# A nanobody along the edge strand of a Streptomyces siderophore-interacting protein

The surface covered by this nanobody was the exposed edge of a β-sheet, together with the loop that follows it and a neighbouring helical patch. It belongs to a Streptomyces protein containing a siderophore-interacting protein C-terminal domain. All structures and effects on binding were computed, and none was measured.

Target sequence: MLLLGPAVADNRAIRFRPPEDTDLVLLWADETALPATAAVLETLPAGTPARVWLEVPHPGDVQDLATGADAEITWFVKDARDQGSPMALDSIRAAELPPAERPYVWIAGEAGCVRRLRRHFVGERGIDRGRVTFVGYWRHGLTEEQLREQG

Starting nanobody: QVQLVESGGGLVQAGGSLRLSCAASGRTISDMSMAWFRQAPGKEREFVAAVNRRGSIKYADSVKGRFTISRDNAKNTVFLQMNSLKPEDTAVYYCAAEETVTRGRYVIINTYWGQGTQVTVSS

In silico complex, binder last:
Amino acid sequence: MLLLGPAVADNRAIRFRPPEDTDLVLLWADETALPATAAVLETLPAGTPARVWLEVPHPGDVQDLATGADAEITWFVKDARDQGSPMALDSIRAAELPPAERPYVWIAGEAGCVRRLRRHFVGERGIDRGRVTFVGYWRHGLTEEQLREQG
Amino acid sequence: QVQLVESGGGLVQAGGSLRLSCAASGRTISDMSMAWFRQAPGKEREFVAAVNRRGSIKYADSVKGRFTISRDNAKNTVFLQMNSLKPEDTAVYYCAAEETVTRGRYVIINTYWGQGTQVTVSS
Repeated sequence: MLLLGPAVADNRAIRFRPPEDTDLVLLWADETALPATAAVLETLPAGTPARVWLEVPHPGDVQDLATGADAEITWFVKDARDQGSPMALDSIRAAELPPAERPYVWIAGEAGCVRRLRRHFVGERGIDRGRVTFVGYWRHGLTEEQLREQG
Repeated sequence: QVQLVESGGGLVQAGGSLRLSCAASGRTISDMSMAWFRQAPGKEREFVAAVNRRGSIKYADSVKGRFTISRDNAKNTVFLQMNSLKPEDTAVYYCAAEETVTRGRYVIINTYWGQGTQVTVSS
């Protein structure tokens, strides 16, 4: 079966390119980007400090993710009526992050959630725009072509 | 599974007060964090207030000083007392519950929502 998207991806296909001086990795993904996130976690150097937030629609989506990183992984299991998990965003906004001078942020999933998270990390936490990568895999009501046109 | 049912919404004049209730069934809420969110037409659902299982409380800046969240675990109910209501408080108000489960090094957060209750504040 051919899977579309980066189920087995290198860093170029999923745009995970932390600068060499990165001292903290911050990852957010929904279920559409879970295979890409698993691949990223497998590539991180041992002991890399990481914080990972994963939003999935079912308890059965929670899985063991192999990593040598010093990762704290939080799974948000959404209610079917949840429209973008406002509680997840509030939890991320409130999260106490380890001190870091050069964090790298990778956020992937629904484009609206990605935009809100980018606004949080850049606008509220002050992380340099060049250290934030976002990948919009889909948007409610839009095609992938329309998503590329927006940015 | 927990089911959440909100009540107490309605129409009120600016400056007035309402008290919302969120009745939980299926499970006790004593081990859960409880919260209120609201959503005005055409806007994203936004945080209003939360109380965790140990009683710690947080409020959105826009409601601080006017709204009070409380929980009564014996009645399996959470409340939102809304005073000094403004037209911009008009929204559907949703009760939410959050359960945190640890599995090894993973933290798993389960979220449950009610159906919502309409609050309309006329000027």

Numbering is sequential along each chain, with no antibody scheme. In the starting model, the third binding loop, CDR3, lay along the sheet as an extra strand, its backbone hydrogen-bonded to target Ile73, Trp75 and Val77. The nanobody's framework covered target Pro86, Met87 and Asp90 and formed a salt bridge with target Arg116. Each mutant was made from the best nanobody so far, the incumbent.

## Met32 to Phe, Ile109 to Val, Asn110 to Arg and Thr111 to Ser

Met32 had no lasting contact, Ile109 lay against target Thr74 and Phe76, Asn110 grazed Val77, and Thr111 touched Met87. When all four mutations were introduced, predicted binding improved, and this mutant became the incumbent.

Arg110 now rested on target Pro59 and Val77, while Val109 and Ser111 gave up some packing but kept their backbone hydrogen bonds. The long arginine side chain may have supplied the gain, although no mutation was tested separately.

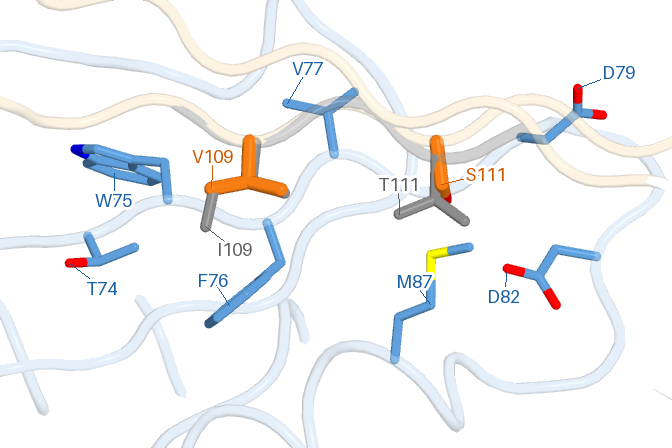
Ile109 to Val and Thr111 to Ser near target Phe76, Val77 and Met87, with old side chains gray, new ones orange and target residues blue. In every panel, a dashed line is a polar contact in that particular model; the text goes by what most predictions agree on, which may be fewer bonds.

## Glu98 to Asp and Tyr112 to Phe

Glu98 lay against target Met87, and Tyr112 brushed target Asp79. In the model, this pair seemed inconsequential for binding, and the incumbent stayed.

Asp98 still reached target Met87, while Phe112 had no steady partner. Nanobody Phe47 and Ala96 picked up contacts with target Asp90 and Met87, respectively, to no evident benefit.

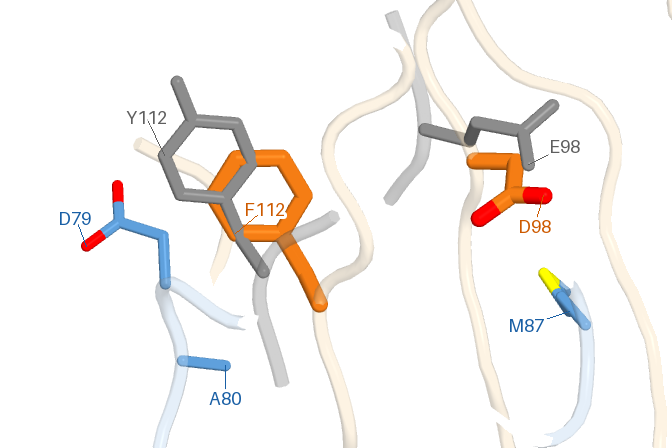
Glu98 to Asp and Tyr112 to Phe, with target Asp79, Ala80 and Met87.

## Arg105 to Glu and Tyr112 to Ser

Arg105 made glancing contact with target Leu65 and Ile73, as Tyr112 did with target Asp79. For this mutant, predicted affinity declined, and it was dropped.

The nanobody could not be placed reliably. A glutamate might be repelled by the acidic residues on this stretch of the target, but the loss of the ring at 112 could also have mattered.

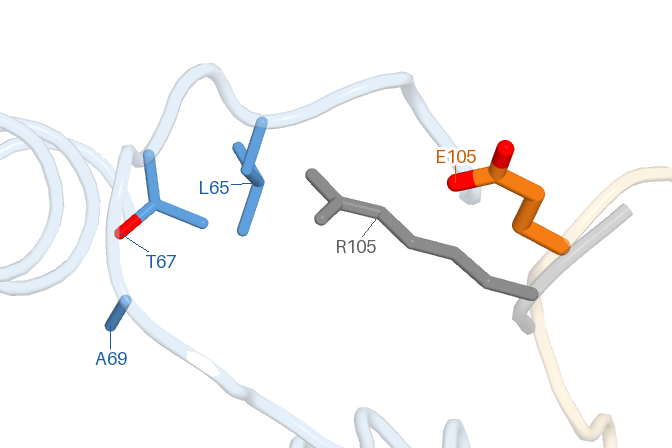
Arg105 to Glu, with target Leu65, Thr67 and Ala69.

## Ile108 to Leu

Ile108 sat on a hydrophobic patch formed by target Val62 and Trp75. When leucine was introduced, the complex was predicted to be weaker, so isoleucine stayed.

There was no dependable pose to inspect. Since the two side chains are isomers, shape was the likely issue: isoleucine branches at the β-carbon, which favors an extended strand and may fit this patch better.

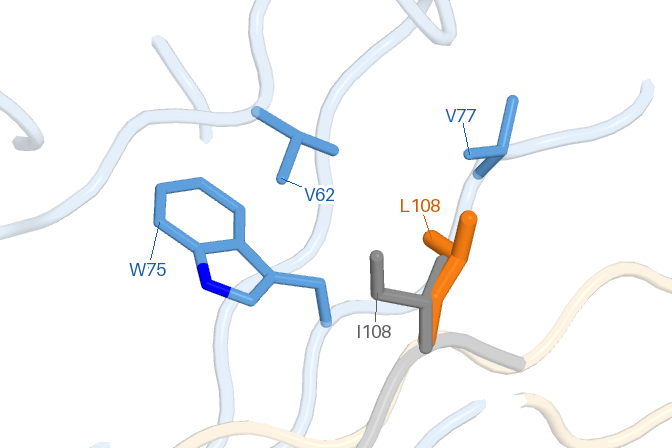
Ile108 to Leu beside target Val62, Trp75 and Val77.

## Glu98 to Leu and Ile108 to Pro

Glu98 touched target Met87, and Ile108 covered target Val62 and Trp75. When these mutations entered the incumbent, computed binding was greatly weakened, and neither was kept.

No convincing complex emerged. Proline was the likelier culprit, since it restricts the backbone in the middle of the paired strand, and it may have masked any effect of Leu98.

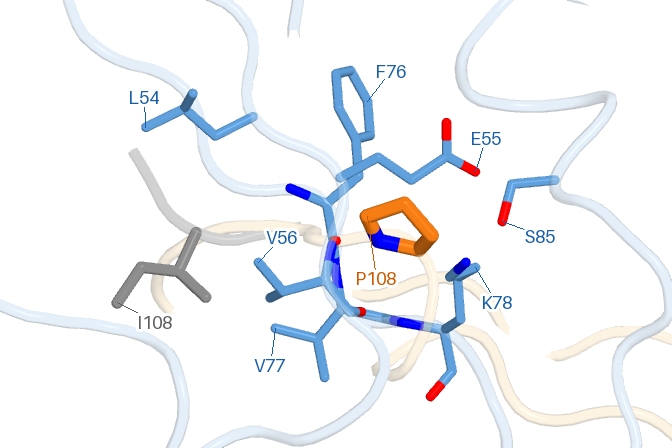
Ile108 to Pro, with the mutant laid onto the earlier design's pose, and target residues including Phe76, Val77 and Lys78.

## Arg105 to Leu and Tyr106 to Leu

Arg105 only skimmed the target, whereas Tyr106 lay across target Asp64, Ile73 and Trp75 and hydrogen-bonded to the backbone of Leu65. The two leucines seemed strongly unfavorable to predicted binding and were discarded.

The binding mode became uncertain. A charge and an aromatic ring had gone together, so the loss could not be assigned to either position.

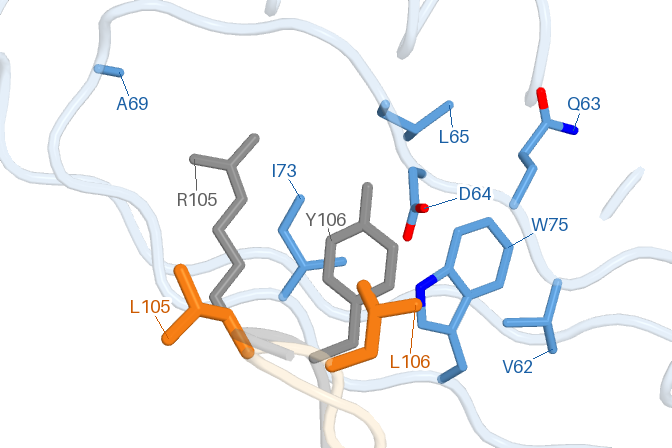
Arg105 to Leu and Tyr106 to Leu near target Asp64, Leu65, Ile73 and Trp75.

## Ser111 to Phe and Tyr112 to Ile

Ser111 paired through its backbone with target Val77, and Tyr112 lightly touched target Asp79. For this mutant, modelled affinity fell, leaving the incumbent in place.

Phe111 reached target Phe76, Met87 and Ala88, but the backbone bond to Val77 disappeared. Nanobody Trp113 also lost its hydrogen bond to target Asp79 and its contact with Pro86. The bulky ring probably wedged this end of the strand away.

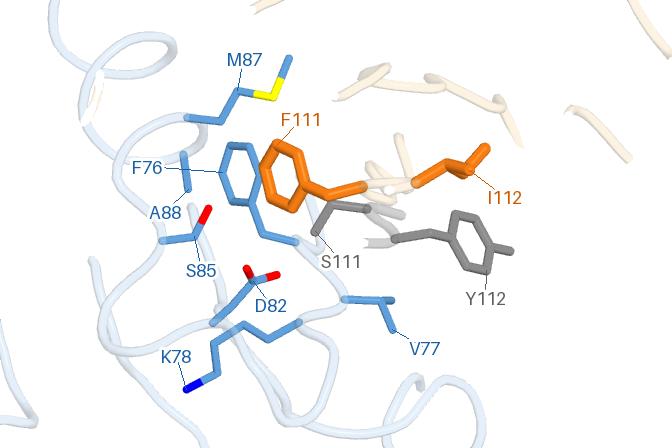
Ser111 to Phe and Tyr112 to Ile, with target Phe76, Val77, Met87 and Ala88.

## Tyr106 to Phe and Ser111 to Val

Tyr106 hydrogen-bonded to the backbone of target Leu65, and Ser111 to that of target Val77. With both mutations, the computed complex was weaker, and the mutant was set aside.

Phe106 kept the ring's packing and added target Val62, and Val111 touched target Met87, but both hydrogen bonds were gone. As with Phe111, lost strand pairing may have outweighed extra hydrophobic contact, though the two mutations were not separated.

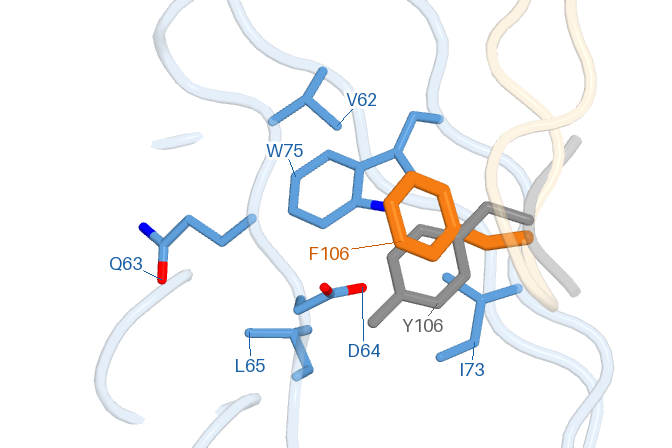
Tyr106 to Phe among target Val62, Asp64, Leu65, Ile73 and Trp75.

## Val109 to Gly

Val109 paired with the backbone of target Trp75 and Val77 and leaned on Phe76. When glycine was introduced, predicted binding was sharply weakened, so valine remained.

The model found no trustworthy placement. Glycine can make the same backbone bonds, but it offers target Phe76 no side chain, and its flexibility probably made the strand harder to hold in register.

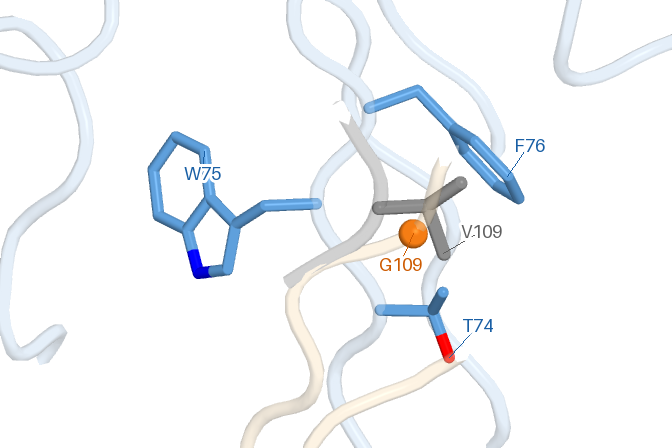
Val109 to Gly opposite target Thr74, Trp75 and Phe76.

## Tyr106 to Arg and Val109 to Pro

Tyr106 covered target Asp64, Ile73 and Trp75, while Val109 held the centre of the strand pairing. This combination seemed highly unfavorable to modelled binding and was not retained.

Again the pose was unresolved. Proline lacks the amide hydrogen that position 109 donated to the target backbone, which could explain the result whatever Arg106 did.

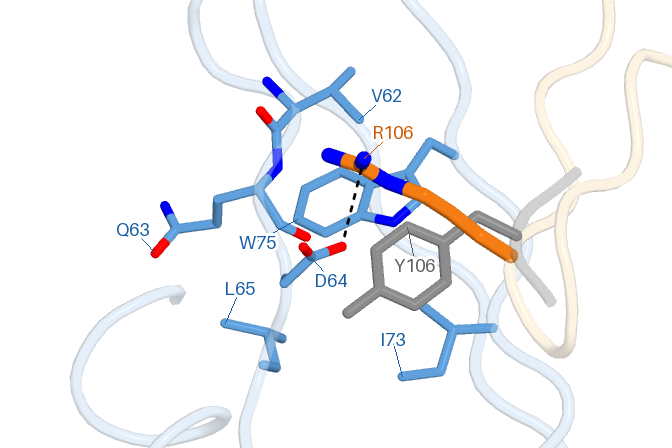
Tyr106 to Arg, with target Asp64, Leu65, Ile73 and Trp75.

## Tyr112 to Phe

Tyr112 sat at the margin of the interface, just reaching target Asp79. For the phenylalanine mutant, predicted affinity held steady, and the incumbent was unchanged.

Phe112 made the same faint contact, suggesting that the hydroxyl contributed little.

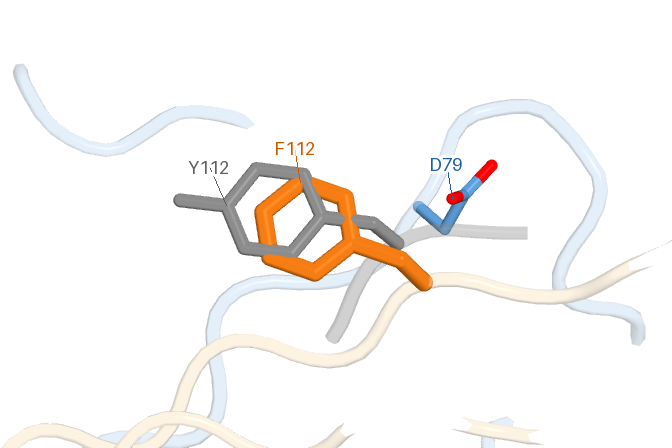
Tyr112 to Phe beside target Asp79.

## Glu98 to Met and Ser111 to Gly

Glu98 lay against target Met87, and Ser111 paired with target Val77. When both mutations were introduced, the predicted complex was much tighter, and this mutant became the incumbent.

Met98 and Gly111 preserved those contacts, while nanobody Trp113 and Gln115 gained packing against target Arg81. Methionine is plausibly a better neighbour for the hydrophobic target Met87 than a carboxylate, which is costly to shield from water. Glycine may have let the chain settle, but its share was not isolated.

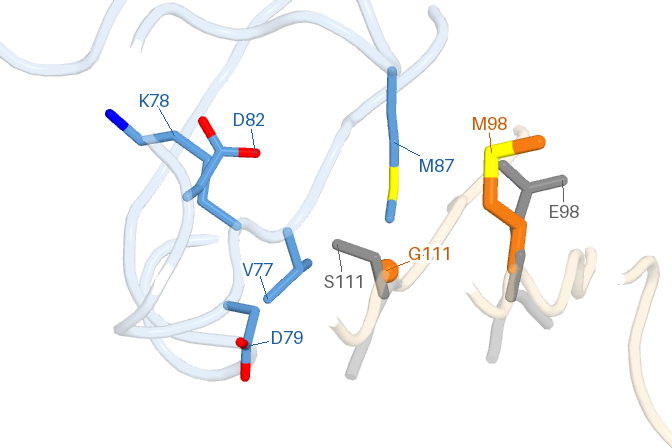
Glu98 to Met and Ser111 to Gly, with target Val77, Asp79, Asp82 and Met87.

## Ile57 to Ala

Ile57, in CDR2, had no persistent contact with the target. When alanine was introduced, computed binding was essentially unchanged, and the mutation was not adopted.

Ala57 found no partner either, as expected for a position outside the interface.

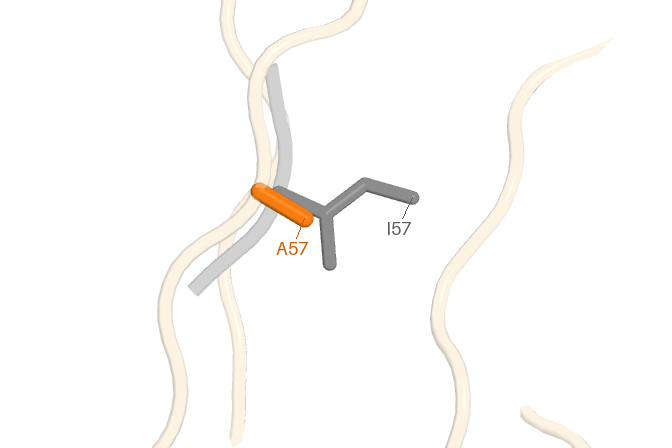
Ile57 to Ala, with no target residue close enough to be drawn.

## Val107 to Ile and Gly111 to Ser

Val107 paired with target Ile73 and Trp75 and touched Thr74, while Gly111 paired with target Val77. These mutations seemed to matter little for predicted binding, so the incumbent stood.

The backbone bonds survived. Ile107 also reached target Glu72, and nanobody Ser111 and Phe37 touched target Met87. Serine's return without apparent cost hinted that Met98 had supplied much of the earlier gain, unless Ile107 was compensating.

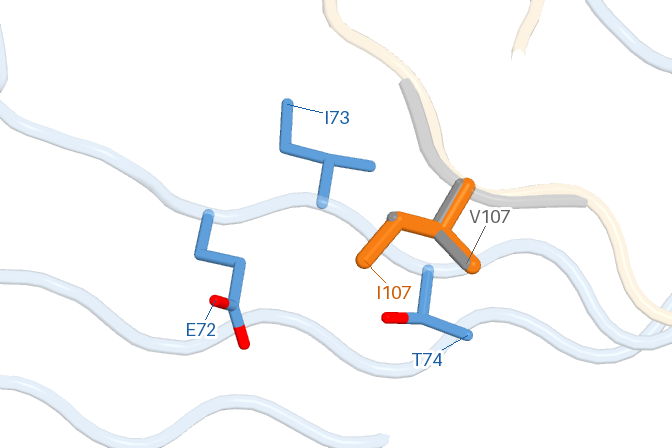
Val107 to Ile along target Glu72, Ile73 and Thr74.

## Val107 to Pro, Ile108 to Val, Val109 to Ile and Gly111 to Ser

These four residues lined the target strand from Ile73 to Val77, with Ile108 resting on target Trp75. For this mutant, computed affinity stayed about level, and none of the mutations was carried forward.

Pro107 lost the bond to target Ile73 but kept the one to Trp75. Val108 covered target Val62 and Trp75, Ile109 added Thr74, and Ser111 touched Met87. Among other shifts, nanobody Tyr106 gained a hydrogen bond to target Asp64, and Arg110 left target Pro59. Proline was perhaps tolerable near the end of the pairing while the centre remained β-branched.

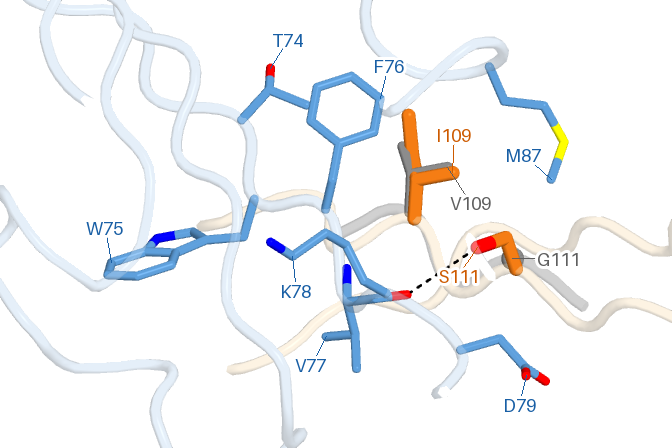
Val109 to Ile and Gly111 to Ser, with target Thr74, Phe76, Val77 and Met87.

## Tyr106 to Val

Tyr106 spread over target Asp64, Ile73 and Trp75 and hydrogen-bonded to the Leu65 backbone. When valine was introduced, the modelled complex was tighter, and this mutant became the incumbent.

Val106 itself scarcely reached target Ile73 and Trp75. Its neighbour Arg105, however, now formed a salt bridge with target Asp70 and hydrogen bonds to the backbone of Asp70 and Ala71. A small β-branched residue probably helped the strand run further along the target, bringing the arginine into reach.

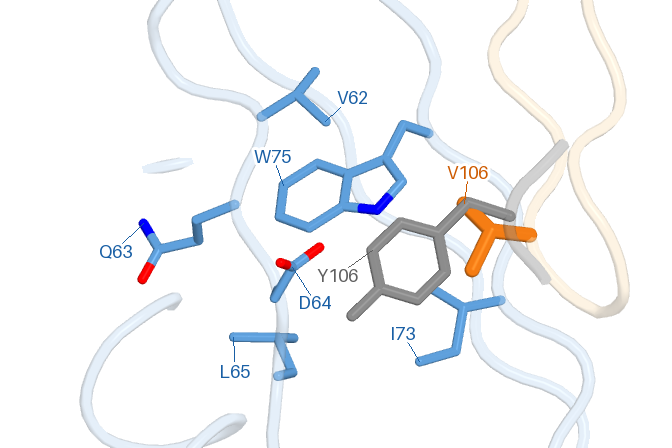
Tyr106 to Val near target Asp64, Leu65, Ile73 and Trp75.

## Ile108 to Pro

Ile108 lay on target Val62 and Trp75. When proline alone was introduced into the incumbent, predicted binding was severely weakened, and the mutant was rejected.

No reliable pose remained. Proline probably distorted the middle of the strand as well as removing the isoleucine's packing, which would be enough to explain the earlier result alongside Leu98.

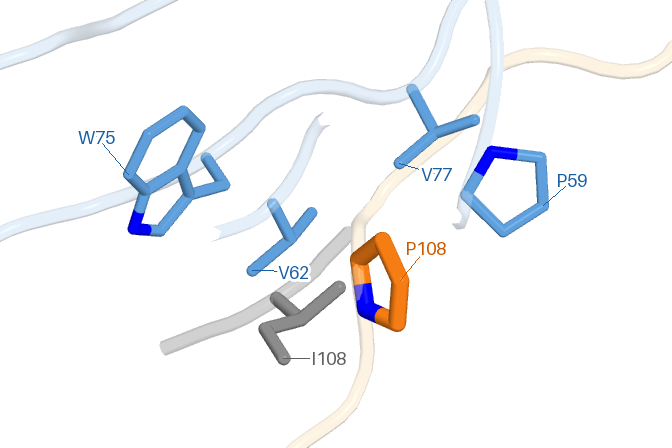
Ile108 to Pro, with the mutant laid onto the earlier design's pose, beside target Pro59, Val62, Trp75 and Val77.

## The final design and what the target wants

The best design was the Tyr106 to Val mutant, which also carried Met32 to Phe, Glu98 to Met, Ile109 to Val, Asn110 to Arg and, by way of serine, Thr111 to Gly. It was predicted to bind far better than the starting nanobody, and its interface was modelled with confidence.

Final nanobody: QVQLVESGGGLVQAGGSLRLSCAASGRTISDFSMAWFRQAPGKEREFVAAVNRRGSIKYADSVKGRFTISRDNAKNTVFLQMNSLKPEDTAVYYCAAMETVTRGRVVIVRGYWGQGTQVTVSS

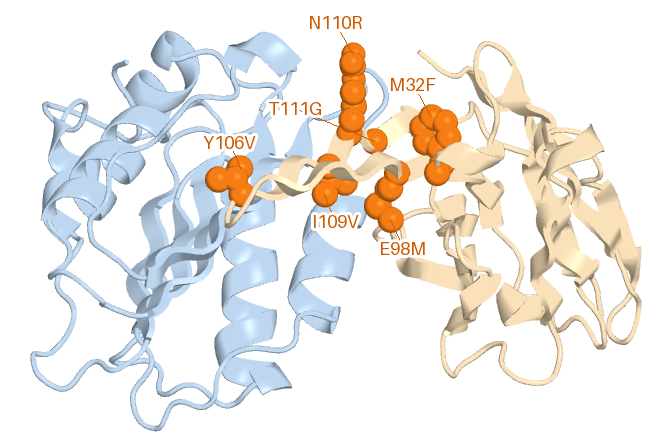
The whole final complex, with the target pale blue, the nanobody pale orange and side chains that differ from the start as orange spheres.

Above all, the predictions favored a CDR3 strand paired with the target from Ile73 to Val77. Nanobody positions 107 to 109 suited β-branched hydrophobic residues, with 107 on target Thr74, 108 on Val62 and Trp75, and 109 on Phe76. At one end, Val106 was preferred to tyrosine, and in the final model Arg105 formed salt bridges with target Asp70 and Glu72 and paired with Ile73. At the other end, the favored designs had Arg110 over target Pro59 and Val77, a small glycine or serine at 111, and Met98 against target Met87.

The framework contacts were never mutated, so their preferences remained untested. Nanobody Trp113 spanned target Asp79, Arg81, Asp82, Pro86 and Met87, nanobody Phe37, Arg45 and Phe47 covered the helical patch, and Glu44 met target Arg116. Nanobody positions 57 and 112 tolerated alanine and phenylalanine, respectively.

The predictions argued against leucine or proline at 108 and glycine at 109. Less certainly, because the mutations came in pairs, they also disfavored proline at 109, phenylalanine or valine at 111, and replacing Arg105. Extra side-chain contact brought no predicted gain when it came at the expense of backbone pairing.